# A minibinder against Roseburia flagellar hook-associated protein 2

A tyrosine stands in the middle of this binding site, with charged side chains on one flank and a strip of isoleucine and methionine on the other. It belongs to the target, a flagellar hook-associated protein 2 C-terminal domain-containing protein from Roseburia. All structures and binding changes described here come from computation, with nothing measured in the lab.

Target sequence: MSTKVSSGVSLSTNYFLRNFYTNNQKAAKTSGRSGYSNVELSYEDSRALNRAAKRISKSDFGSDTDEKDDDLNDTSKAAIEAFVDTYNYTVTSGKSSSDYETKRYVKQLNTLSKKHADELEDLGITINSDGTLDLNKDLLKTANNSKARKLLSPDQEYPQKLVKLSRKMNSAVQENIMSLISTQNMHIDISL

Starting minibinder, 84 residues: SENMTPEERAAEFAKLRESVLMYKVILHRMKARGASKENLEKLRQQMIDFAEKNSDFPEIVADIAELLKDLDSDDKELFEDDAD

Computed backbone of the complex, before any changes:
């Protein structure tokens, strides 16, 4: 059967992290992350962090008016785990960047997380000396909704700045990509 | 070309990977900014032409096929925030 690329398969359903996980799985399967350029990793990692941060903002951490302060549900724990993974990828690939703006946003992520270190520890998350996060899944398993709301509810600084910083970092990486590649295919005449 | 050395093929593949990354960034920016159907169709045709030209690299064709699926997607979370 000939391979035709003229008709795409619809992506209209439930793929909110599809590109993040699909692209990272390809890297893991083919040659690990070392088979991809740093700029491509930074693009995908910062984009994945932005989506993971937004997913946390949509997670259900209950309400202060609930009579019982339940443990985190499985969906919320998975969202926190995805955040930690994408945060660490983003810090790792961003620290290795030759682009000053990309490295500057990694430092701002570090500063933000250090500001909230106590609330992160309540969820089983500690900050390593290299700026990555260490998640103790046993401690996360026993964390309750009120501790998560204190850090991660959508009106809190932490998720709001995670979304903003990851987006700004992704934009800096995009500009770097466009500047490096534009000389090869300048015939693309499409307004951005 | 059917007679590339391994070094020539690796260099060509690296060059094609850069082009795929460029198409991906352009697509995400266009979708996030609500680009016109006309501009999206121009991008679609360029990606199709690129994949057909480079059909000897199945990894490149597969990557472009993924972008074409993204182009057809109405999932705003997939593309949100690339504009700002």
């Amino acid at each position: 059967m000939s391979t035709k690329v003229s008709s795409g398969v619809s992506l209209s359903t439930n793929y909110f992290l599809r590109n993040f996980y699909t692209n990272n799985q390809k890297a893991a399967k083919t040659s690990g992350r070392s088979g991809y350029s740093n700029v491509e990793l930074s693009y995908e990692d910062s984009r994945a962090l932005n989506r993971a941060a937004k997913r946390i903002s949509k997670s259900d951490f209950g309400s202060d008016t609930d009579e019982k302060d339940d443990d985190l549900n499985d969906t919320s724990k998975a969202a926190i785990e995805a955040f930690v993974d994408t945060y660490n990828y983003t810090v790792t690939s961003g620290k290795s960047s030759s682009d000053y703006e990309t490295k500057r946003y990694v430092k701002q992520l570090n500063t933000l997380s250090k500001k909230h270190a106590d609330e992160l520890e309540d969820l089983g998350i500690t900050i390593n000396s290299d700026g990555t996060l260490d998640l103790n899944k046993d401690l996360l398993k026993t964390a309750n909704n009120s501790k998560a709301r204190k850090l991660l509810s959508p009106d809190q600084e932490y998720p709001q700045k995670l979304v903003k910083l990851s987006r700004k970092m992704n934009s800096a990486v995009q500009e770097n990509i466009m500047s490096l590649i534009s000389t090869q295919n300048m015939h693309i005449d499409i307004s951005l | 070309s059917e007679n590339m050395t391994p070094e020539e093929r690796a260099a060509e593949f690296a060059k094609l990977r850069e082009s795929v990354l460029m198409y991906k960034v352009i697509l995400h920016r266009m979708k996030a900014r609500g680009a016109s159907k006309e501009n999206l169709e121009k991008l679609r045709q360029q990606m199709i032409d690129f994949a057909e030209k480079n059909s000897d690299f199945p990894e490149i064709v597969a990557d472009i096929a993924e972008l074409l699926k993204d182009l057809d997607s109405d999932d705003k979370e997939l593309f949100e925030d690339d504009a700002d």

The binder's first helix lies across that tyrosine, Y43, and the target's hydrophobic I177, M178 and I181. Its fourth helix approaches a basic patch around target R47, R51 and K54. Each candidate is a mutant of the reference, the best binder so far, and is compared with it.

## The center of the site and the basic patch

The V25M and H28E candidate is predicted to bind far more weakly than the reference. In the starting binder, V25 nestles among target Y43, Q174, I177 and M178, while H28 hydrogen-bonds to target Y43 and R47. The mutant cannot be placed reliably on the target. A longer methionine may crowd the valine's niche, but the two mutations' effects cannot be separated here.

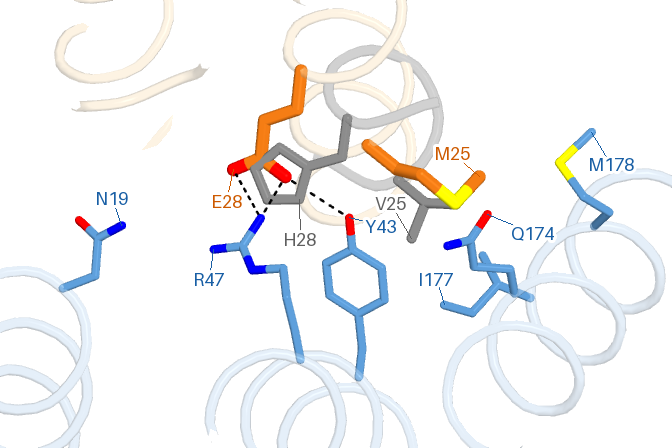
V25M and H28E near target Y43, R47, Q174 and I177, with old side chains in gray, new ones in orange and target residues in blue. Here and below, any dashes link polar atoms that lie close in one sampled model; some don't hold up in repeat predictions, and the text doesn't count them.

For D81L, the predicted effect on binding is favorable. The aspartate in the binder's fourth helix only grazes target K54 and R167, whereas leucine rests against R47, N50, R167 and N170. The pose shifts, and binder D82 gains a hydrogen bond to target Q174. Arginines have hydrocarbon stems beneath their charged tips, which probably lets this polar patch accommodate a leucine. D81L is carried forward.

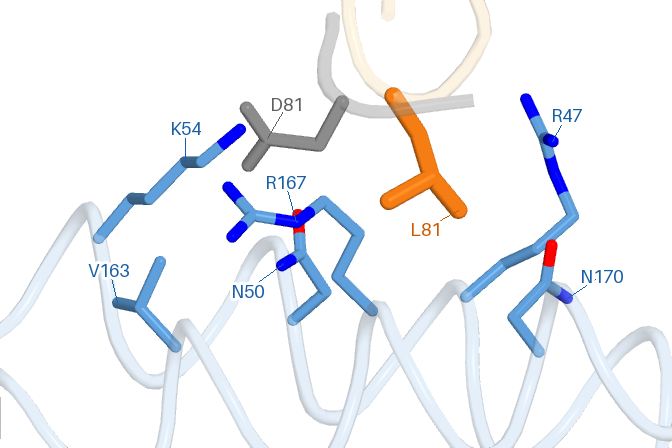
D81L among target R47, N50, K54, R167 and N170.

## The hydrophobic strip

Checked in silico, M22I looks like an upgrade. Methionine in the binder's first helix touches target I181 and M186; isoleucine keeps both and adds I177, L180 and Q184. As the binder resettles, its S19 meets target M186, though some contacts lapse, including that of binder R17 with target Y36. The compact, branched side chain seems to fit the strip more closely, and M22I joins the reference.

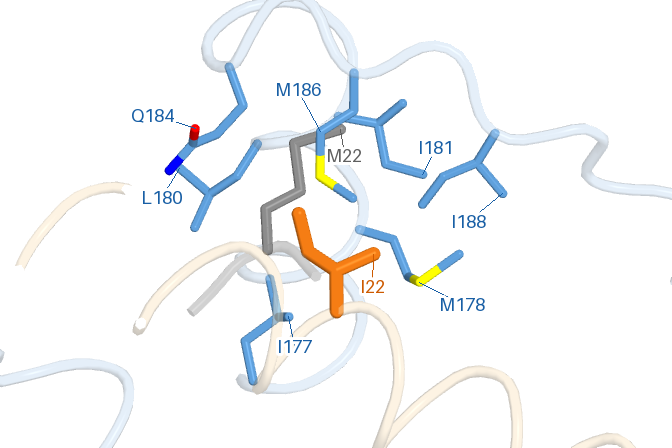
M22I beside target I177, L180, I181, Q184 and M186.

The I22E candidate has far weaker computed binding than the reference. In a shifted pose, glutamate lies against target M178, I181 and M186 but leaves I177, L180 and Q184. Binder E18 also loses its hydrogen bond to target Q184. The likely cost is drawing a charge out of water onto a nonpolar surface that offers it no partner. Isoleucine stays.

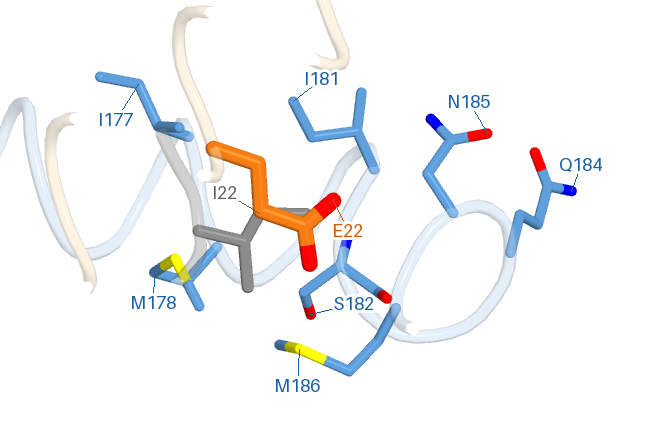
I22E beside target I177, M178, I181 and M186.

## Around target R47

Together, H28D and N39T are strongly unfavorable for predicted binding. Binder H28 by now only skims target Y43 and R47. Aspartate hydrogen-bonds to the first and forms a salt bridge with the second, but also sits near the negative charge of target E44. In the second helix, T39 brushes target I190, where asparagine has no lasting contact. The pose moves, and binder L21, E80 and D82 lose contacts. Charge repulsion may contribute, though neither mutation is tested alone, and both are dropped.

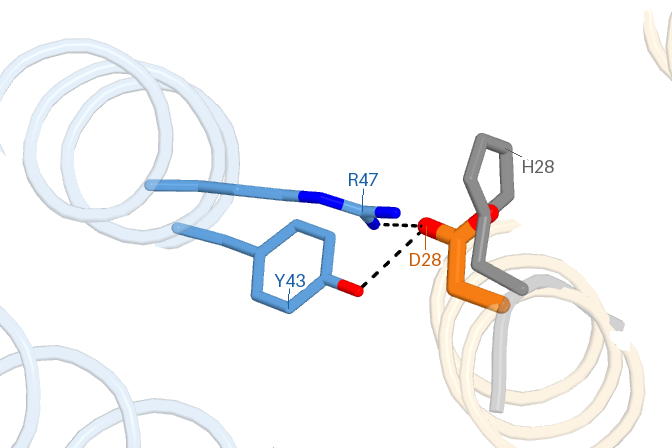
H28D near target Y43 and R47, with the old binder laid onto the new pose.

In silico, L81K looks like a downgrade. Leucine sits against target R47, N50 and N170, with a backbone hydrogen bond to R167. Lysine gives these up as the pose shifts, and scarcely reaches target K54. With aspartate also faring worse than leucine, this position appears to prefer a nonpolar side chain to either charge. Leucine is retained.

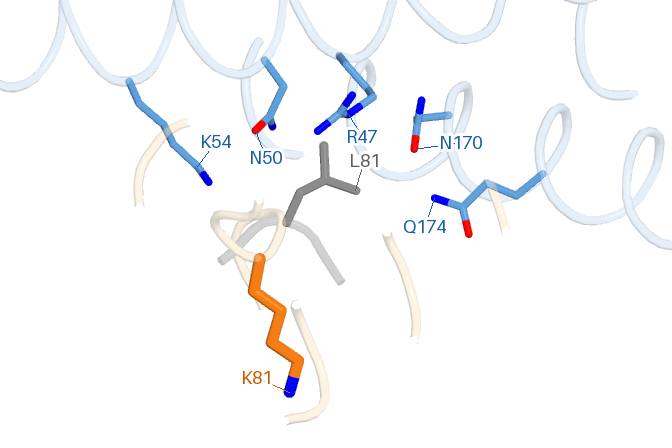
L81K with target R47, N50, K54, N170 and Q174.

## A binder loop and the edges of the site

The S55N candidate is predicted to bind on par with the reference. Neither side chain at this binder loop position holds a contact with the target, which fits the result. Binder H28 regains a hydrogen bond to target R47 without evident benefit, and serine stays.

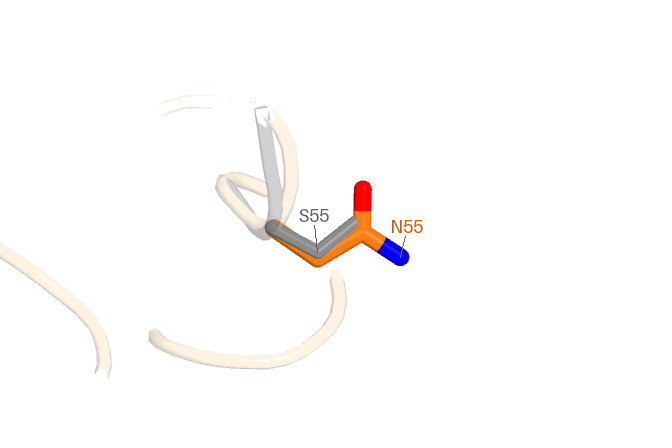
S55N, with the old binder laid onto the new pose and no target residue close enough to draw.

Pairing E18I with D82E is favorable for modelled binding. In the first helix, isoleucine gives up glutamate's hydrogen bond to target Q184, still leans on L180 and Q184, and adds E40. In the fourth, E82 keeps the salt bridge to target R47 and hydrogen-bonds to Y43 in place of Q174. Binder R17 also engages target G35 and Y36, and the backbone of binder L81 bonds to target Q174.

A nonpolar residue may be more comfortable between target L180 and the acidic E40, and the longer acid at binder position 82 may reach its partners more easily. Neither mutation can be credited alone, and both enter the reference.

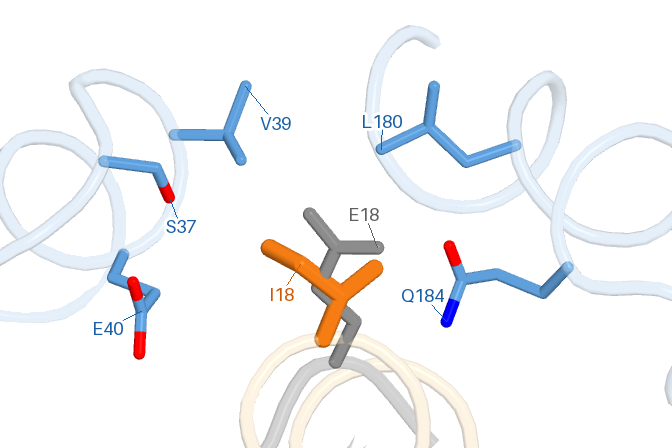
E18I near target V39, E40, L180 and Q184.

## Along the binder's first helix

Y23T looks like a wash in the prediction. Tyrosine lies against target M186, while the smaller threonine makes only glancing contact with I188. Elsewhere, gains and losses are mixed: binder H28 engages target Y43, and binder E80 parts from target K54. The aromatic ring seems dispensable, but the reference is unchanged.

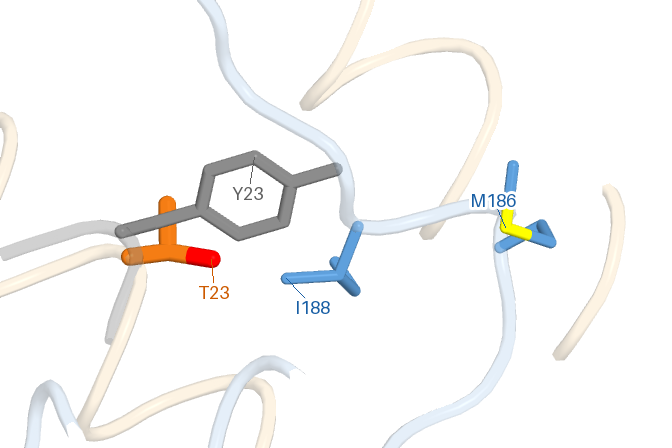
Y23T beside target M186 and I188.

With K24R and N39A, expected binding is level with the reference. Arginine does what lysine does, lying along target Y43 and pairing with E44, so either long, positive side chain appears to serve. Binder position 39 merely trades a faint contact with target S191 for one with I190. Neither mutation is kept.

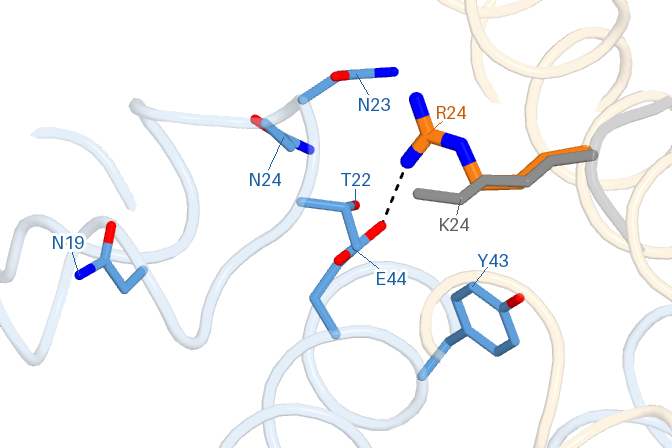
K24R near target N23, Y43 and E44.

S19F has no appreciable effect on predicted binding. Serine hydrogen-bonds to target Q184 and touches M186; phenylalanine covers both but cannot make that bond. Binder I18 and I22 also lose touch with target Q184, so the ring may simply replace the contacts it displaces. Serine remains.

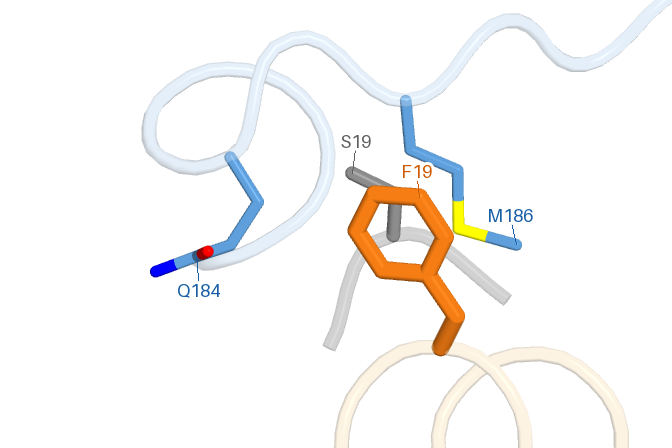
S19F beside target Q184 and M186.

The candidate carrying H28E alone is computed to bind more weakly than the reference. Where histidine hardly meets target Y43 and R47, glutamate makes a hydrogen bond and a salt bridge. However, binder K24 ends up near the like charge of target R47, and binder L21, L81 and E82 lose contacts. Every candidate with an acid at position 28 fares worse, which suggests that its new bonds do not repay the disturbance nearby. Histidine stays.

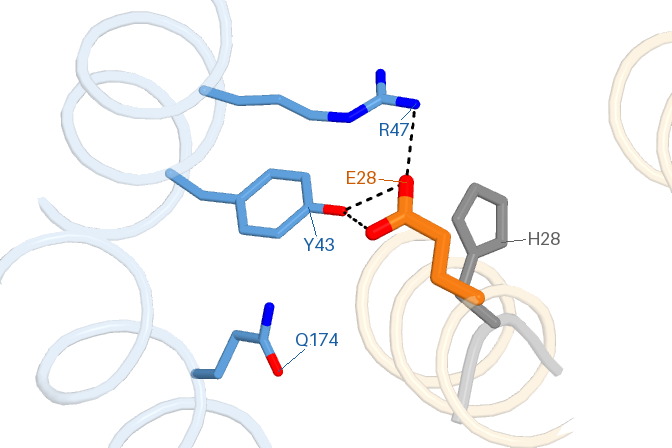
H28E with target Y43, R47 and Q174.

## The fourth helix and the central pocket

Checked computationally, E80Q makes little difference. The salt bridge to target K54 disappears, leaving glutamine in slight contact with R51, and binder E82 loses its bonds to target Y43 and R47. Such charge pairs may be worth little because water competes for them, or new contacts by binder H28 and Q46 may compensate. The mutation is not adopted.

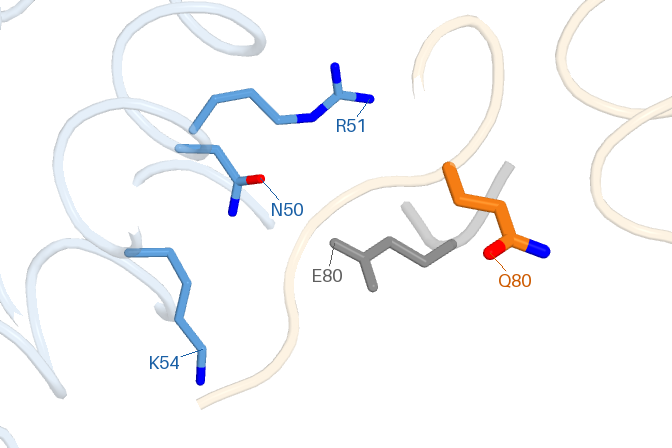
E80Q near target N50, R51 and K54.

V25N with E77F is strongly unfavorable in the prediction. Valine fills the pocket formed by target Y43, Q174, I177 and M178, whereas asparagine hydrogen-bonds to Q174 and leaves the rest. Binder position 77 only grazes target R51 with either side chain. Lost nonpolar packing at position 25 is the likelier cause, although the pair does not prove it. Both are dropped.

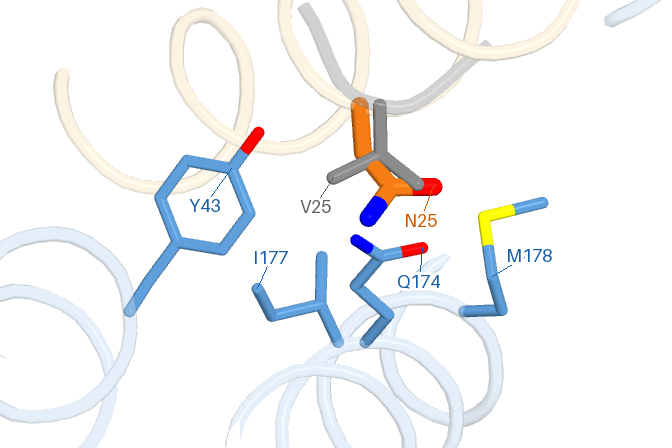
V25N among target Y43, Q174, I177 and M178.

In silico, L78F comes out about even. The binder's backbone here hydrogen-bonds to target R47 before and after, and adds a bond to R51 in the mutant, while neighboring polar contacts rearrange. Contact through the backbone plausibly explains why the side chain matters little. Leucine stays.

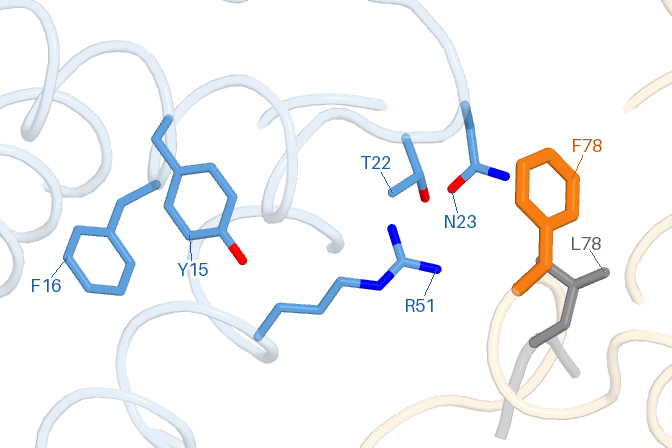
L78F near target Y15, F16, T22, N23 and R51.

The F79V candidate roughly matches the reference in predicted binding. Neither residue at this fourth-helix position has a persistent contact with the target. Bonds elsewhere reshuffle, with binder E82 moving from target Y43 to Q174, and the mutation is not kept.

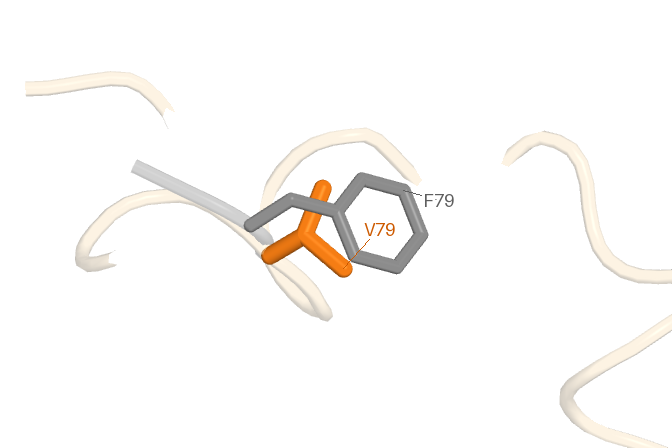
F79V, with no target residue near enough to be shown.

E77A is neutral for computed binding. Glutamate is only just within reach of target R51, and alanine loses even that, with no other contact changing. The acid appears to contribute little, and the reference stands.

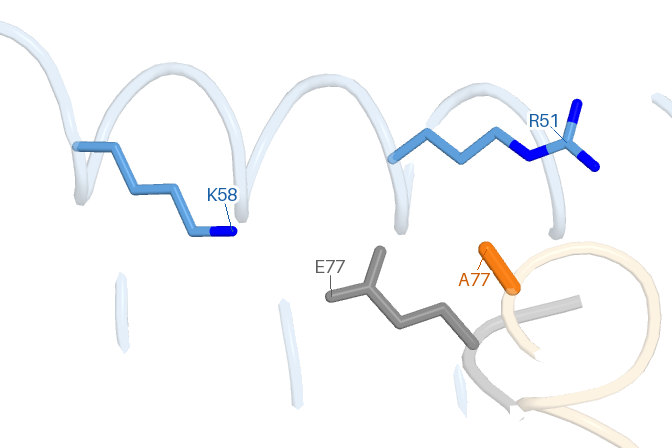
E77A with target R51 and K58.

## The rim at target Q184 and K54

Modelled together, K15Y and E80L look like a downgrade. Tyrosine in the first helix keeps the backbone hydrogen bond to target Q184, adds a bond to that residue's backbone and rests against it. Leucine forfeits the salt bridge to target K54, the pose shifts, and binder L81 loses its bond to target Q174. E80Q sheds those same bonds without penalty, so the contacts do not explain the decline. Neither mutation is kept.

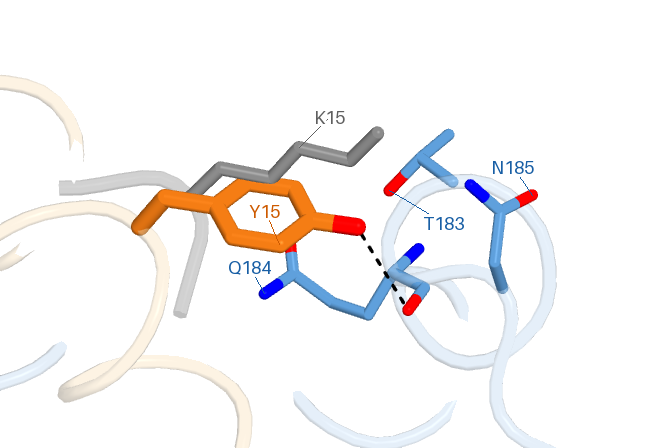
K15Y beside target T183, Q184 and N185.

## The whole interface

The best design carries E18I, M22I, D81L and D82E. It is predicted to bind far better than the start, and its interface is modelled with confidence.

Final sequence: SENMTPEERAAEFAKLRISVLIYKVILHRMKARGASKENLEKLRQQMIDFAEKNSDFPEIVADIAELLKDLDSDDKELFELEAD

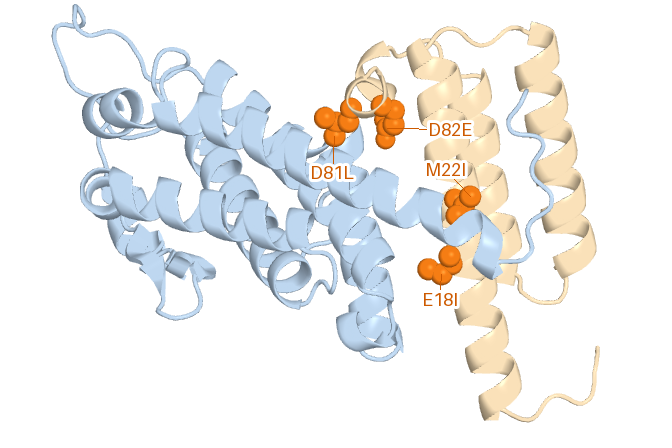
The final complex, with the target in pale blue, the binder in pale orange and side chains that differ from the start as orange spheres.

The predictions favor a nonpolar face on the binder's first helix, made of I18, L21, I22, V25 and I26, laid across target Y43 and the strip from I177 to I188. The clearest evidence is at position 22, where isoleucine outperforms both methionine and glutamate. In the fourth helix, they favor leucine at position 81 against the stems of target R47 and R167. Binder I18 and E82 are supported only as a pair, and the case for valine at 25 rests on double mutants.

Around this core, the model places complementary charges: binder R17, K24 and R29 meet target E40, E44 and E175, and binder E82 meets target R47. Binder positions 19, 23, 55 and 77 through 80 each tolerate the single substitution tried, without gain.

The predictions argue against an acid at binder position 22 or 28, a charge at 81 and, less certainly, a longer or polar side chain at 25. They favor close nonpolar packing at the center of this site over extra hydrogen bonds or salt bridges that disturb it.